Student: The target is protein-glutamate methylesterase/protein-glutamine glutaminase from Archaea.

Target sequence: MTKTVMVVDDVPDVLTSIVQILDANRYKTIKAKDGQECLEELKVEIPDVILLDIMMPGLTTQEILDNIDRDRRLAEVKIIFMTAIHLLEAEERGLLASQRVVGFIEKPFSIKRMLDAIEKNT

Starting minibinder: SKREKRRIRMFSFIVFATQLVKDILKFIEMKKKSGDKRFDKTIKIFEERVKKLEEKMKEYREELAQ

Predicted structure:
């Protein structure tokens, strides 16, 4: 069964690169350039996991998490953070408290580390 | 500052794009060595992706040098 990965990142070349890599590894992908687009796409399609960049303009990461938590259709959706923020800073901001957050990948990261994290959590 | 934040973002992009290019080129090399023609289309897509990333890195390096 094909697993679906949503990728949320505001840097177009990074977003396109990750989507193409995931396509080549037989994942179905949903792309979003920011938090608002992420939430709009979630109304249409439910991924197995979201790769979510923390450092995007617009909606805060907590606002995105709160919106996802309020939607019972998204109860099984997992989040892997993909960000330049150090793990300690994310912990201090409380972003790792949710049970749906199953991974944290600091940029720059290898493709192998990304694919391993997705496979472990799908 | 706005200018400083933009310069940090360009530098961060260069660092991460360098990692992505390295990983993609390794994939391309491995599949070409194998002779497996089923990956020919994927190889072409990845070659174009490397070109785009290298072009953007060059653009940012030139901007940061100013």
């Amino acid at each position: 069964m094909t697993k679906t990965v949503m990728v949320v990142d505001d840097v177009p070349d990074v977003l396109t690169s990750i989507v193409q890599i995931l396509d080549a590894n037989r994942y179905k992908t949903i792309k979003a350039k920011d938090g608002q687009e992420c939430l709009e796409e979630l109304k249409v399609e439910i991924p197995d996991v979201i790769l979510l960049d923390i450092m995007m303009p617009g909606l805060t990461t907590q606002e995105i998490l709160d919106n996802i938590d309020r939607d019972r259709r998204l109860a099984e959706v997992k989040i892997i953070f993909m960000t330049a923020i150090h793990l300690l800073e994310a912990e201090e901001r409380g972003l790792l408290a949710s049970q749906r957050v199953v991974g944290f990948i600091e940029k720059p990261f290898s493709i192998k580390r990304m694919l391993d994290a997705i496979e472990k959590n799908t | 500052s706005k200018r400083e934040k933009r310069r940090i973002r360009m530098f961060s992009f260069i660092v991460f794009a360098t990692q992505l290019v390295k990983d993609i080129l390794k994939f391309i090399e491995m599949k070409k060595k194998s002779g497996d023609k089923r990956f020919d289309k994927t190889i072409k897509i990845f070659e174009e992706r490397v070109k785009k990333l290298e072009e953007k890195m060059k653009e940012y390096r030139e901007e940061l040098a100013q």

All structures and effects of sequence changes here are computed predictions, not measurements.

The first candidate changes the binder's phenylalanine 16 to glutamine, isoleucine 24 to leucine and phenylalanine 46 to tyrosine. How does it fare?

Tutor: Predicted affinity is far lower, and no reliable pose emerges. Originally, Phe16 in the binder's first helix rests against the target's Val14, Lys107, Pro108 and Phe109, while Ile24 grazes target Ile21 and Ile111. Phe46, in the second helix, covers target Gln20, Ile21 and Ala24. No single replacement can be blamed, and the start remains the baseline.

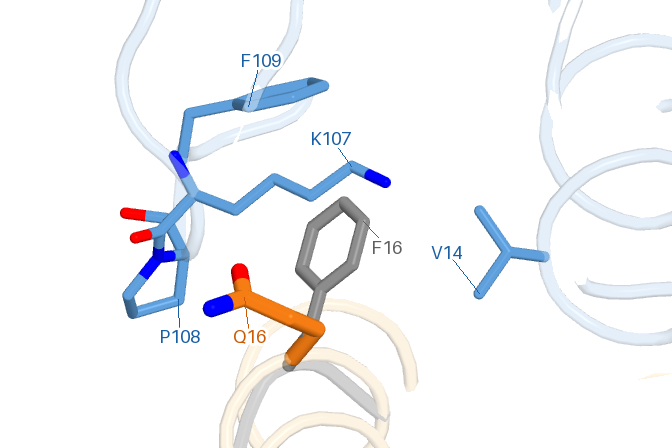
Phenylalanine 16 to glutamine, overlaid on the baseline pose, with the old side chain gray, the new orange, and target Val14, Lys107, Pro108 and Phe109 blue. Each close-up shows one of several predicted models, with close polar atoms joined by dashes; some don't hold up in repeat predictions, and the text doesn't count them.

Student: What about phenylalanine 46 to tyrosine alone?

Tutor: It is predicted to be damaging. The binder sits differently, and Tyr46 keeps no steady contact. The added hydroxyl may suit the nonpolar patch at target Ile21 and Ala24 poorly.

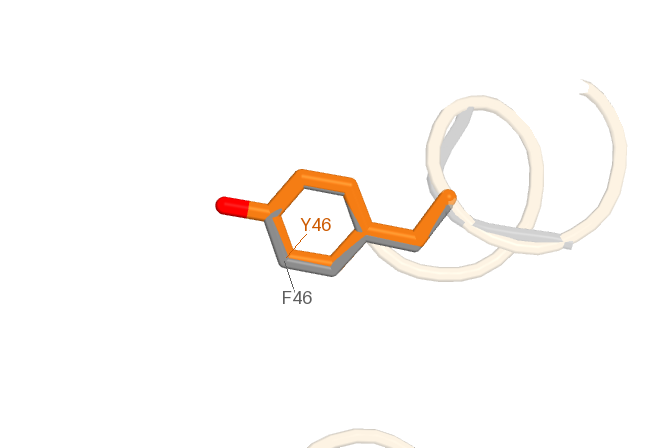
Phenylalanine 46 to tyrosine, with the old binder overlaid on the candidate's pose.

Student: And arginine 49 to tyrosine?

Tutor: Predicted affinity is much lower. From the second helix, Arg49 forms a salt bridge with target Asp13, lies against Thr16 and Ser17, and hydrogen-bonds to Gln20. Tyr49 instead meets target His86, Leu87, Leu88 and Glu106 in a different pose, suggesting that the charge pair helps position the binder.

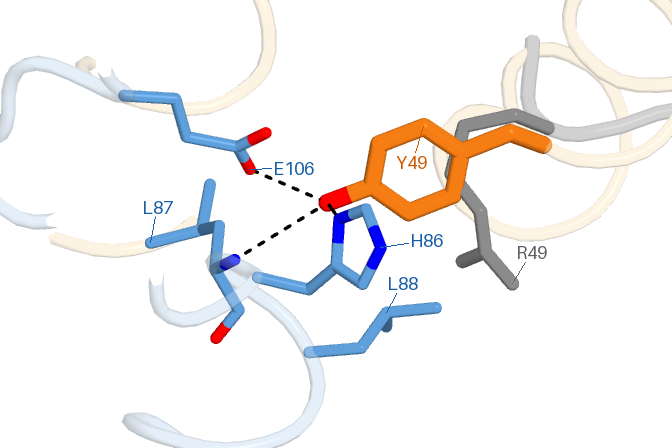
Arginine 49 to tyrosine in the candidate's pose, beside target His86, Leu87, Leu88 and Glu106.

Student: How does valine 15 to phenylalanine do?

Tutor: It is predicted to be very damaging. Val15, in the first helix, sits against target Pro108, whereas Phe15 only brushes target Val102 in another pose. The rigid ring may not fit beside the proline.

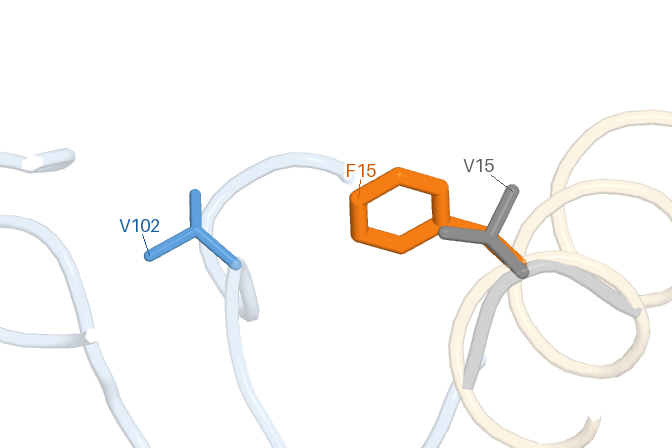
Valine 15 to phenylalanine in the candidate's pose, near target Val102.

Student: What does phenylalanine 16 to glutamine do by itself?

Tutor: Predicted affinity is higher, making this the baseline. Gln16 gives up target Val14 and Lys107 but stays against Pro108 and Phe109, adding a hydrogen bond to the Phe109 backbone. Loops often leave backbone groups available to an amide, which may explain the gain. The first candidate's other replacements apparently mask it.

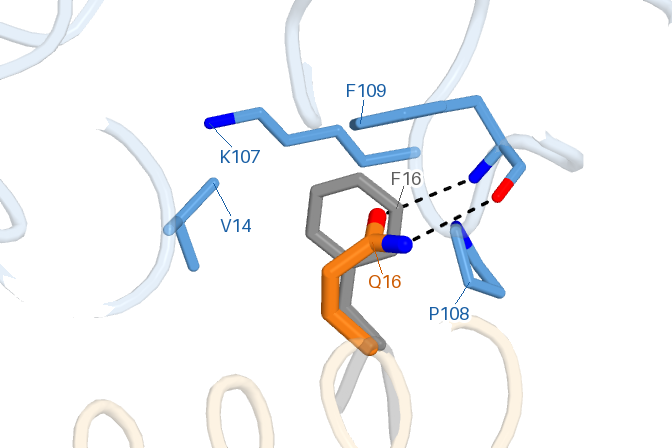
Phenylalanine 16 to glutamine, with target Val14, Lys107, Pro108 and Phe109.

Student: And phenylalanine 13 to tryptophan?

Tutor: That is predicted to be severely damaging, with no dependable pose. Phe13, in the first helix, lies across target Val11, Asp13 and Val14, where a double ring is perhaps too large.

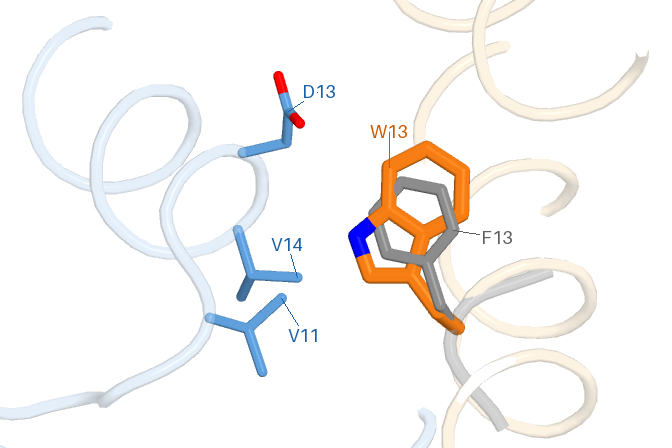
Phenylalanine 13 to tryptophan on the baseline pose, with target Val11, Asp13 and Val14.

Student: What comes of valine 15 to alanine?

Tutor: It is predicted to be advantageous and joins the baseline. Alanine touches target Pro108 just as valine does, so the contacts leave the gain unexplained, though a smaller side chain might ease the approach.

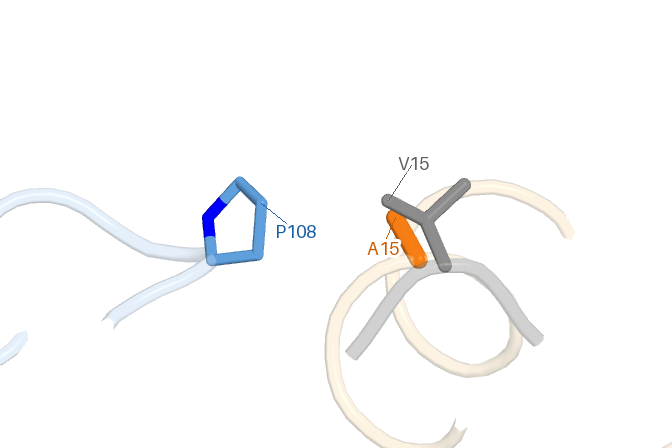
Valine 15 to alanine beside target Pro108.

Student: How about phenylalanine 13 to tyrosine, glutamine 16 to threonine and aspartate 23 to glutamate together?

Tutor: Predicted affinity is far lower. Tyr13 hydrogen-bonds to target Asp13 but loses Val14. Thr16 touches that valine, abandoning target Pro108 and Phe109. Glu23 preserves aspartate's contacts with target Ser110 and Ile111, including a backbone hydrogen bond to the latter. Elsewhere, binder Leu20 gains target Ser17 and Phe109, while binder Gln19 and Leu53 lose Ser110 and Asp13, respectively. Threonine may be too short to reach the loop, but its effect is not isolated.

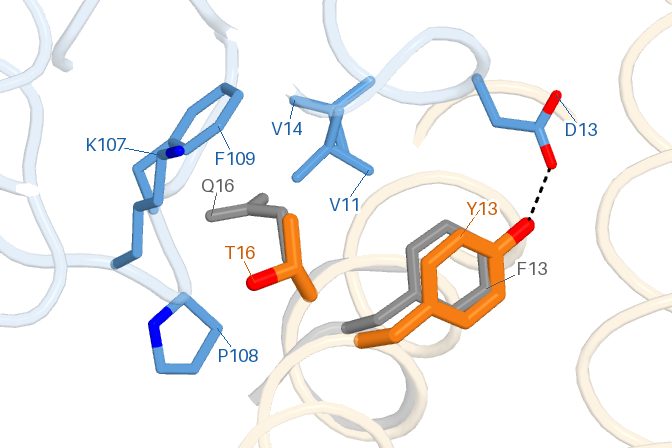
Glutamine 16 to threonine and phenylalanine 13 to tyrosine, with target Val11, Asp13, Val14, Pro108 and Phe109.

Student: And arginine 9 to histidine, threonine 42 to leucine and phenylalanine 46 to tyrosine?

Tutor: The combination is predicted to be highly damaging and cannot be placed reliably. In the baseline, Arg9 pairs with target Asp10 and bonds to the Met55 backbone, while Thr42 skims target Ala24. Shorter, mostly neutral histidine probably cannot keep that salt bridge, although Tyr46 alone could account for the loss.

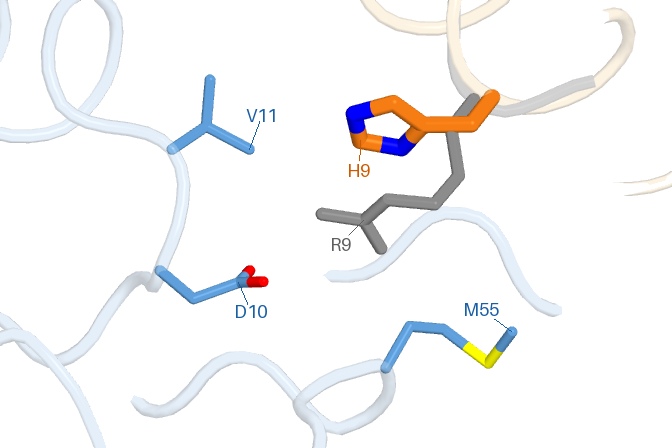
Arginine 9 to histidine on the baseline pose, with target Asp10, Val11 and Met55.

Student: What happens with phenylalanine 27 to methionine?

Tutor: Predicted affinity is much lower, and the pose is uncertain. Phe27, in the first helix, has no consistent target contact, so the interface offers no explanation.

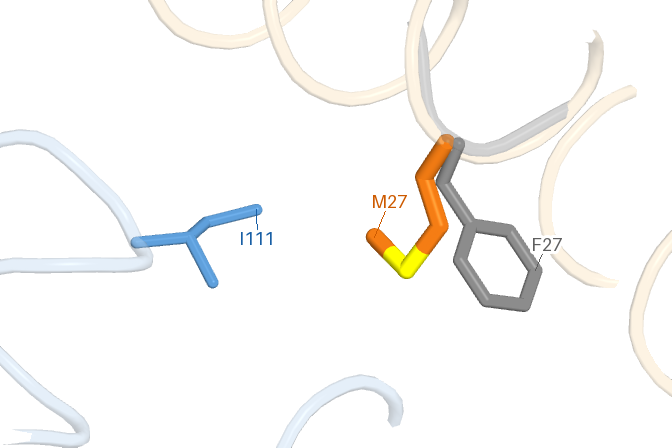
Phenylalanine 27 to methionine on the baseline pose, near target Ile111.

Student: How does phenylalanine 46 to tyrosine fare on the current baseline?

Tutor: Here it is predicted to be very damaging. Again the pose changes and position 46 loses target Gln20, Ile21 and Ala24, consistent with that patch preferring a nonpolar ring.

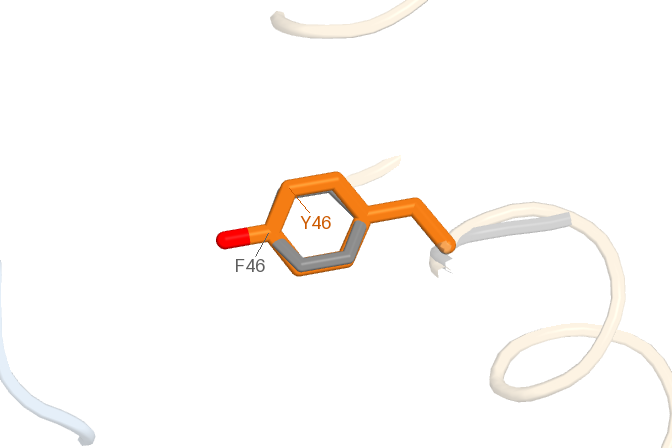
Phenylalanine 46 to tyrosine, with the old binder overlaid on the candidate's pose.

Student: And phenylalanine 39 to aspartate?

Tutor: It is predicted to be tolerated, leaving the baseline unchanged. Neither side chain at this second-helix position steadily touches the target, though binder Phe27 now reaches target Ile111.

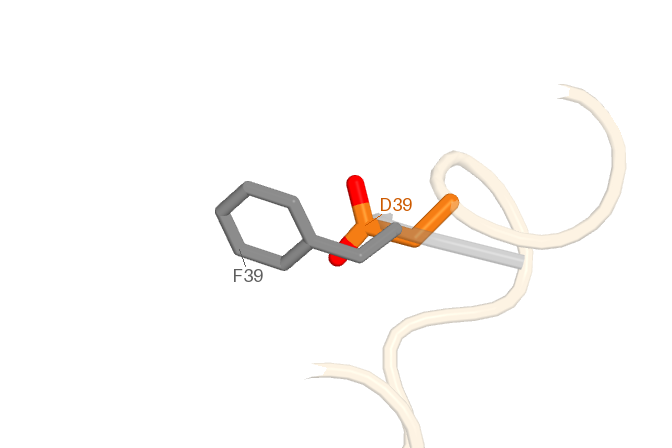
Phenylalanine 39 to aspartate in the binder.

Student: What about alanine 15 to lysine?

Tutor: Predicted affinity is about the same, and alanine stays. Lysine also rests on target Pro108, so size alone cannot explain this position. Its flexible chain can presumably bend away where phenylalanine cannot.

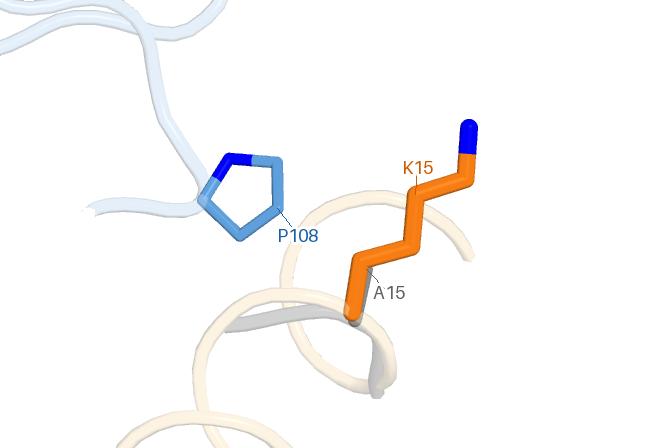
Alanine 15 to lysine beside target Pro108.

Student: What follows from glutamine 19 to lysine, phenylalanine 27 to methionine and phenylalanine 39 to aspartate?

Tutor: Predicted affinity is higher, and all three enter the baseline. Position 19, in the first helix, moves from target Ser110 to Pro108 and Phe109, hydrogen-bonding to the proline's backbone. Met27 meets target Ile111, a plausible nonpolar match, while Asp39 has no steady target partner. Binder Ile24 gains target Ile21, and binder Asp23 loses Ser110. Separately, Met27 is predicted to be very damaging and Asp39 tolerated, so context seems to matter, and no single replacement earns the credit.

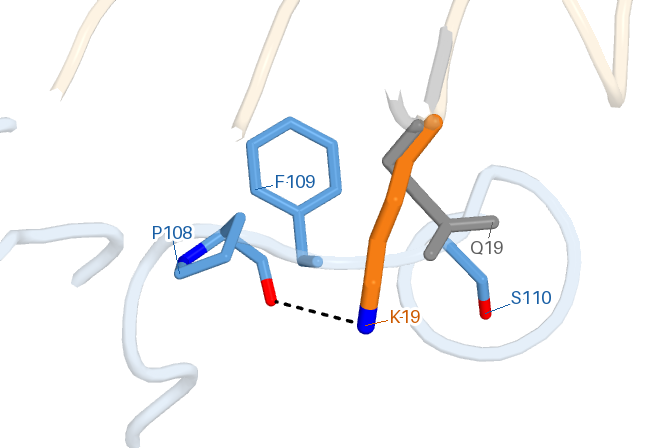
Glutamine 19 to lysine, with target Pro108, Phe109 and Ser110.

Student: And glutamine 16 to valine, leucine 20 to valine and arginine 49 to lysine?

Tutor: Together they are predicted to be severely damaging, with no trustworthy pose. Val16 cannot make glutamine's hydrogen bond to target Phe109, and Val20 may fall short of leucine's partner, target Ile111. Lys49 keeps the charge but may not span target Asp13 and Gln20 as arginine does. Any of these could contribute.

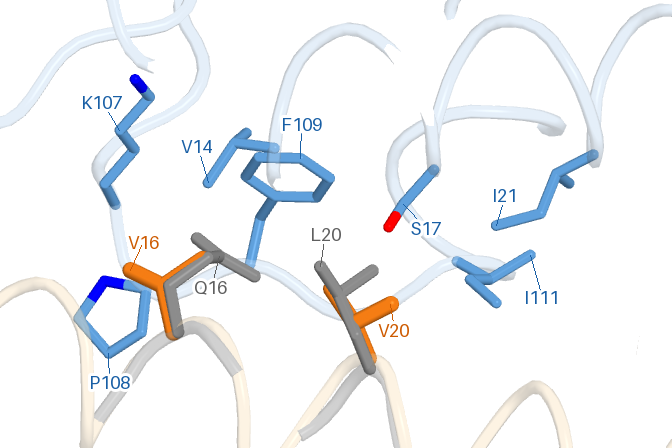
Glutamine 16 to valine and leucine 20 to valine on the baseline pose, with target Ser17, Ile21, Pro108, Phe109 and Ile111.

Student: How does phenylalanine 46 to asparagine do?

Tutor: Predicted affinity is far lower, and the binder's placement is unclear. A small polar amide probably cannot replace the ring covering target Ile21 and Ala24.

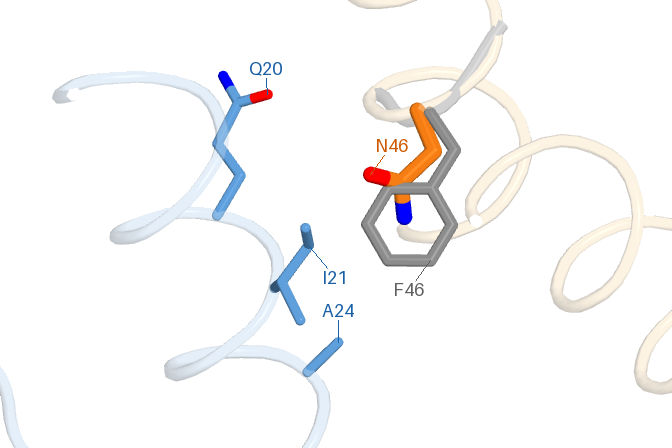
Phenylalanine 46 to asparagine on the baseline pose, with target Gln20, Ile21 and Ala24.

Student: What about leucine 20 to isoleucine?

Tutor: It is predicted to be tolerated but is not carried forward. Position 20 trades target Ile111 for Ser17, and binder Met27 moves from Ile111 to target Ile21, suggesting that this packing can rearrange at little cost.

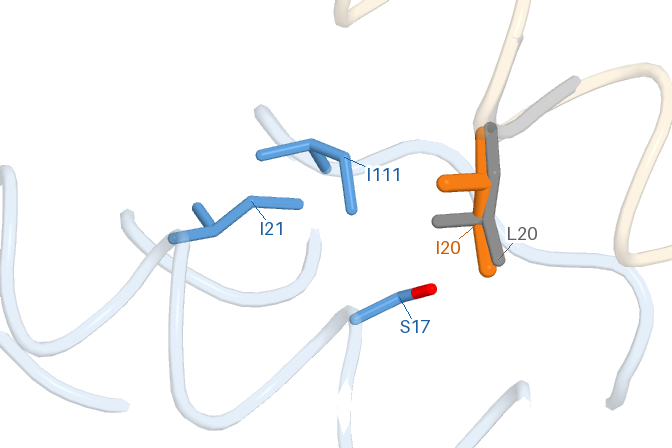
Leucine 20 to isoleucine, with target Ser17, Ile21 and Ile111.

Student: And aspartate 23 to tryptophan?

Tutor: Predicted affinity is much lower. Trp23, in the first helix, touches target Ile21, Ile111 and Leu115, but aspartate's hydrogen bond to the Ile111 backbone disappears. The pose shifts, and binder Met27 loses that isoleucine too. Extra nonpolar contact apparently does not compensate.

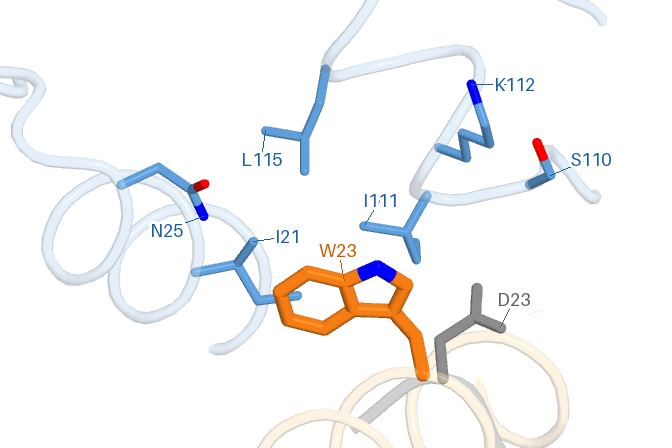
Aspartate 23 to tryptophan, with target residues including Ile21, Ile111 and Leu115.

Student: What does lysine 19 to isoleucine do?

Tutor: Predicted affinity is essentially unchanged, so lysine stays. Ile19 lies against target Pro108 and Ser110, giving up Phe109 and the backbone hydrogen bond, which therefore seems dispensable.

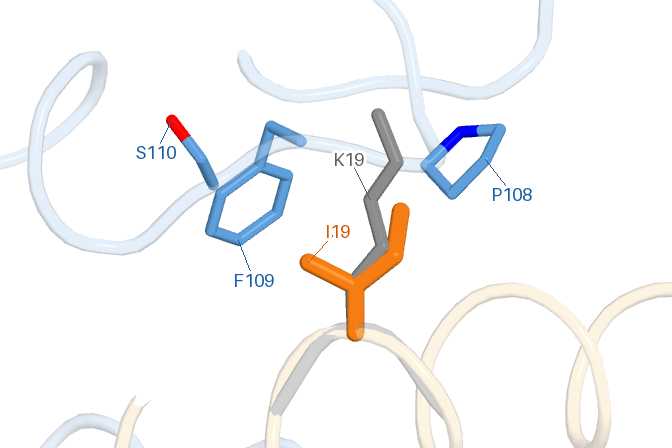
Lysine 19 to isoleucine, with target Pro108, Phe109 and Ser110.

Student: Which design is best overall?

Tutor: The baseline carrying Ala15, Gln16, Lys19, Met27 and Asp39, with a confidently modelled interface and far higher predicted affinity than the start.

Its sequence: SKREKRRIRMFSFIAQATKLVKDILKMIEMKKKSGDKRDDKTIKIFEERVKKLEEKMKEYREELAQ

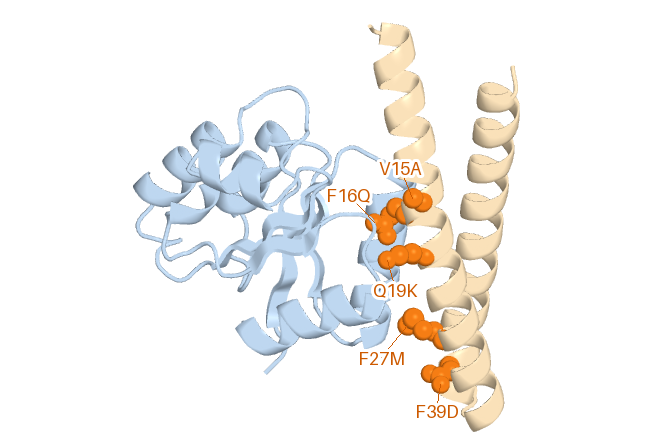
The whole complex, with the target pale blue, the binder pale orange and side chains that differ from the start as orange spheres.

Student: What does this target want from a binder?

Tutor: Along the target's helix, the predictions favor plain phenyl rings at binder positions 13 and 46, near target Val14 and Ile21, and an arginine at 49 pairing with target Asp13. Along the target's loop, they favor polar side chains that reach its backbone: binder Gln16 to Phe109, and binder Asp23 to Ile111. Binder Leu20, Ile24 and Met27 add nonpolar packing, though methionine is favored only alongside Lys19 and Asp39.

There is predicted latitude for alanine or lysine at 15, lysine or isoleucine at 19, and leucine or isoleucine at 20. The predictions argue against tryptophan at 13 or 23, phenylalanine at 15, tyrosine at 49, and polar groups at 46.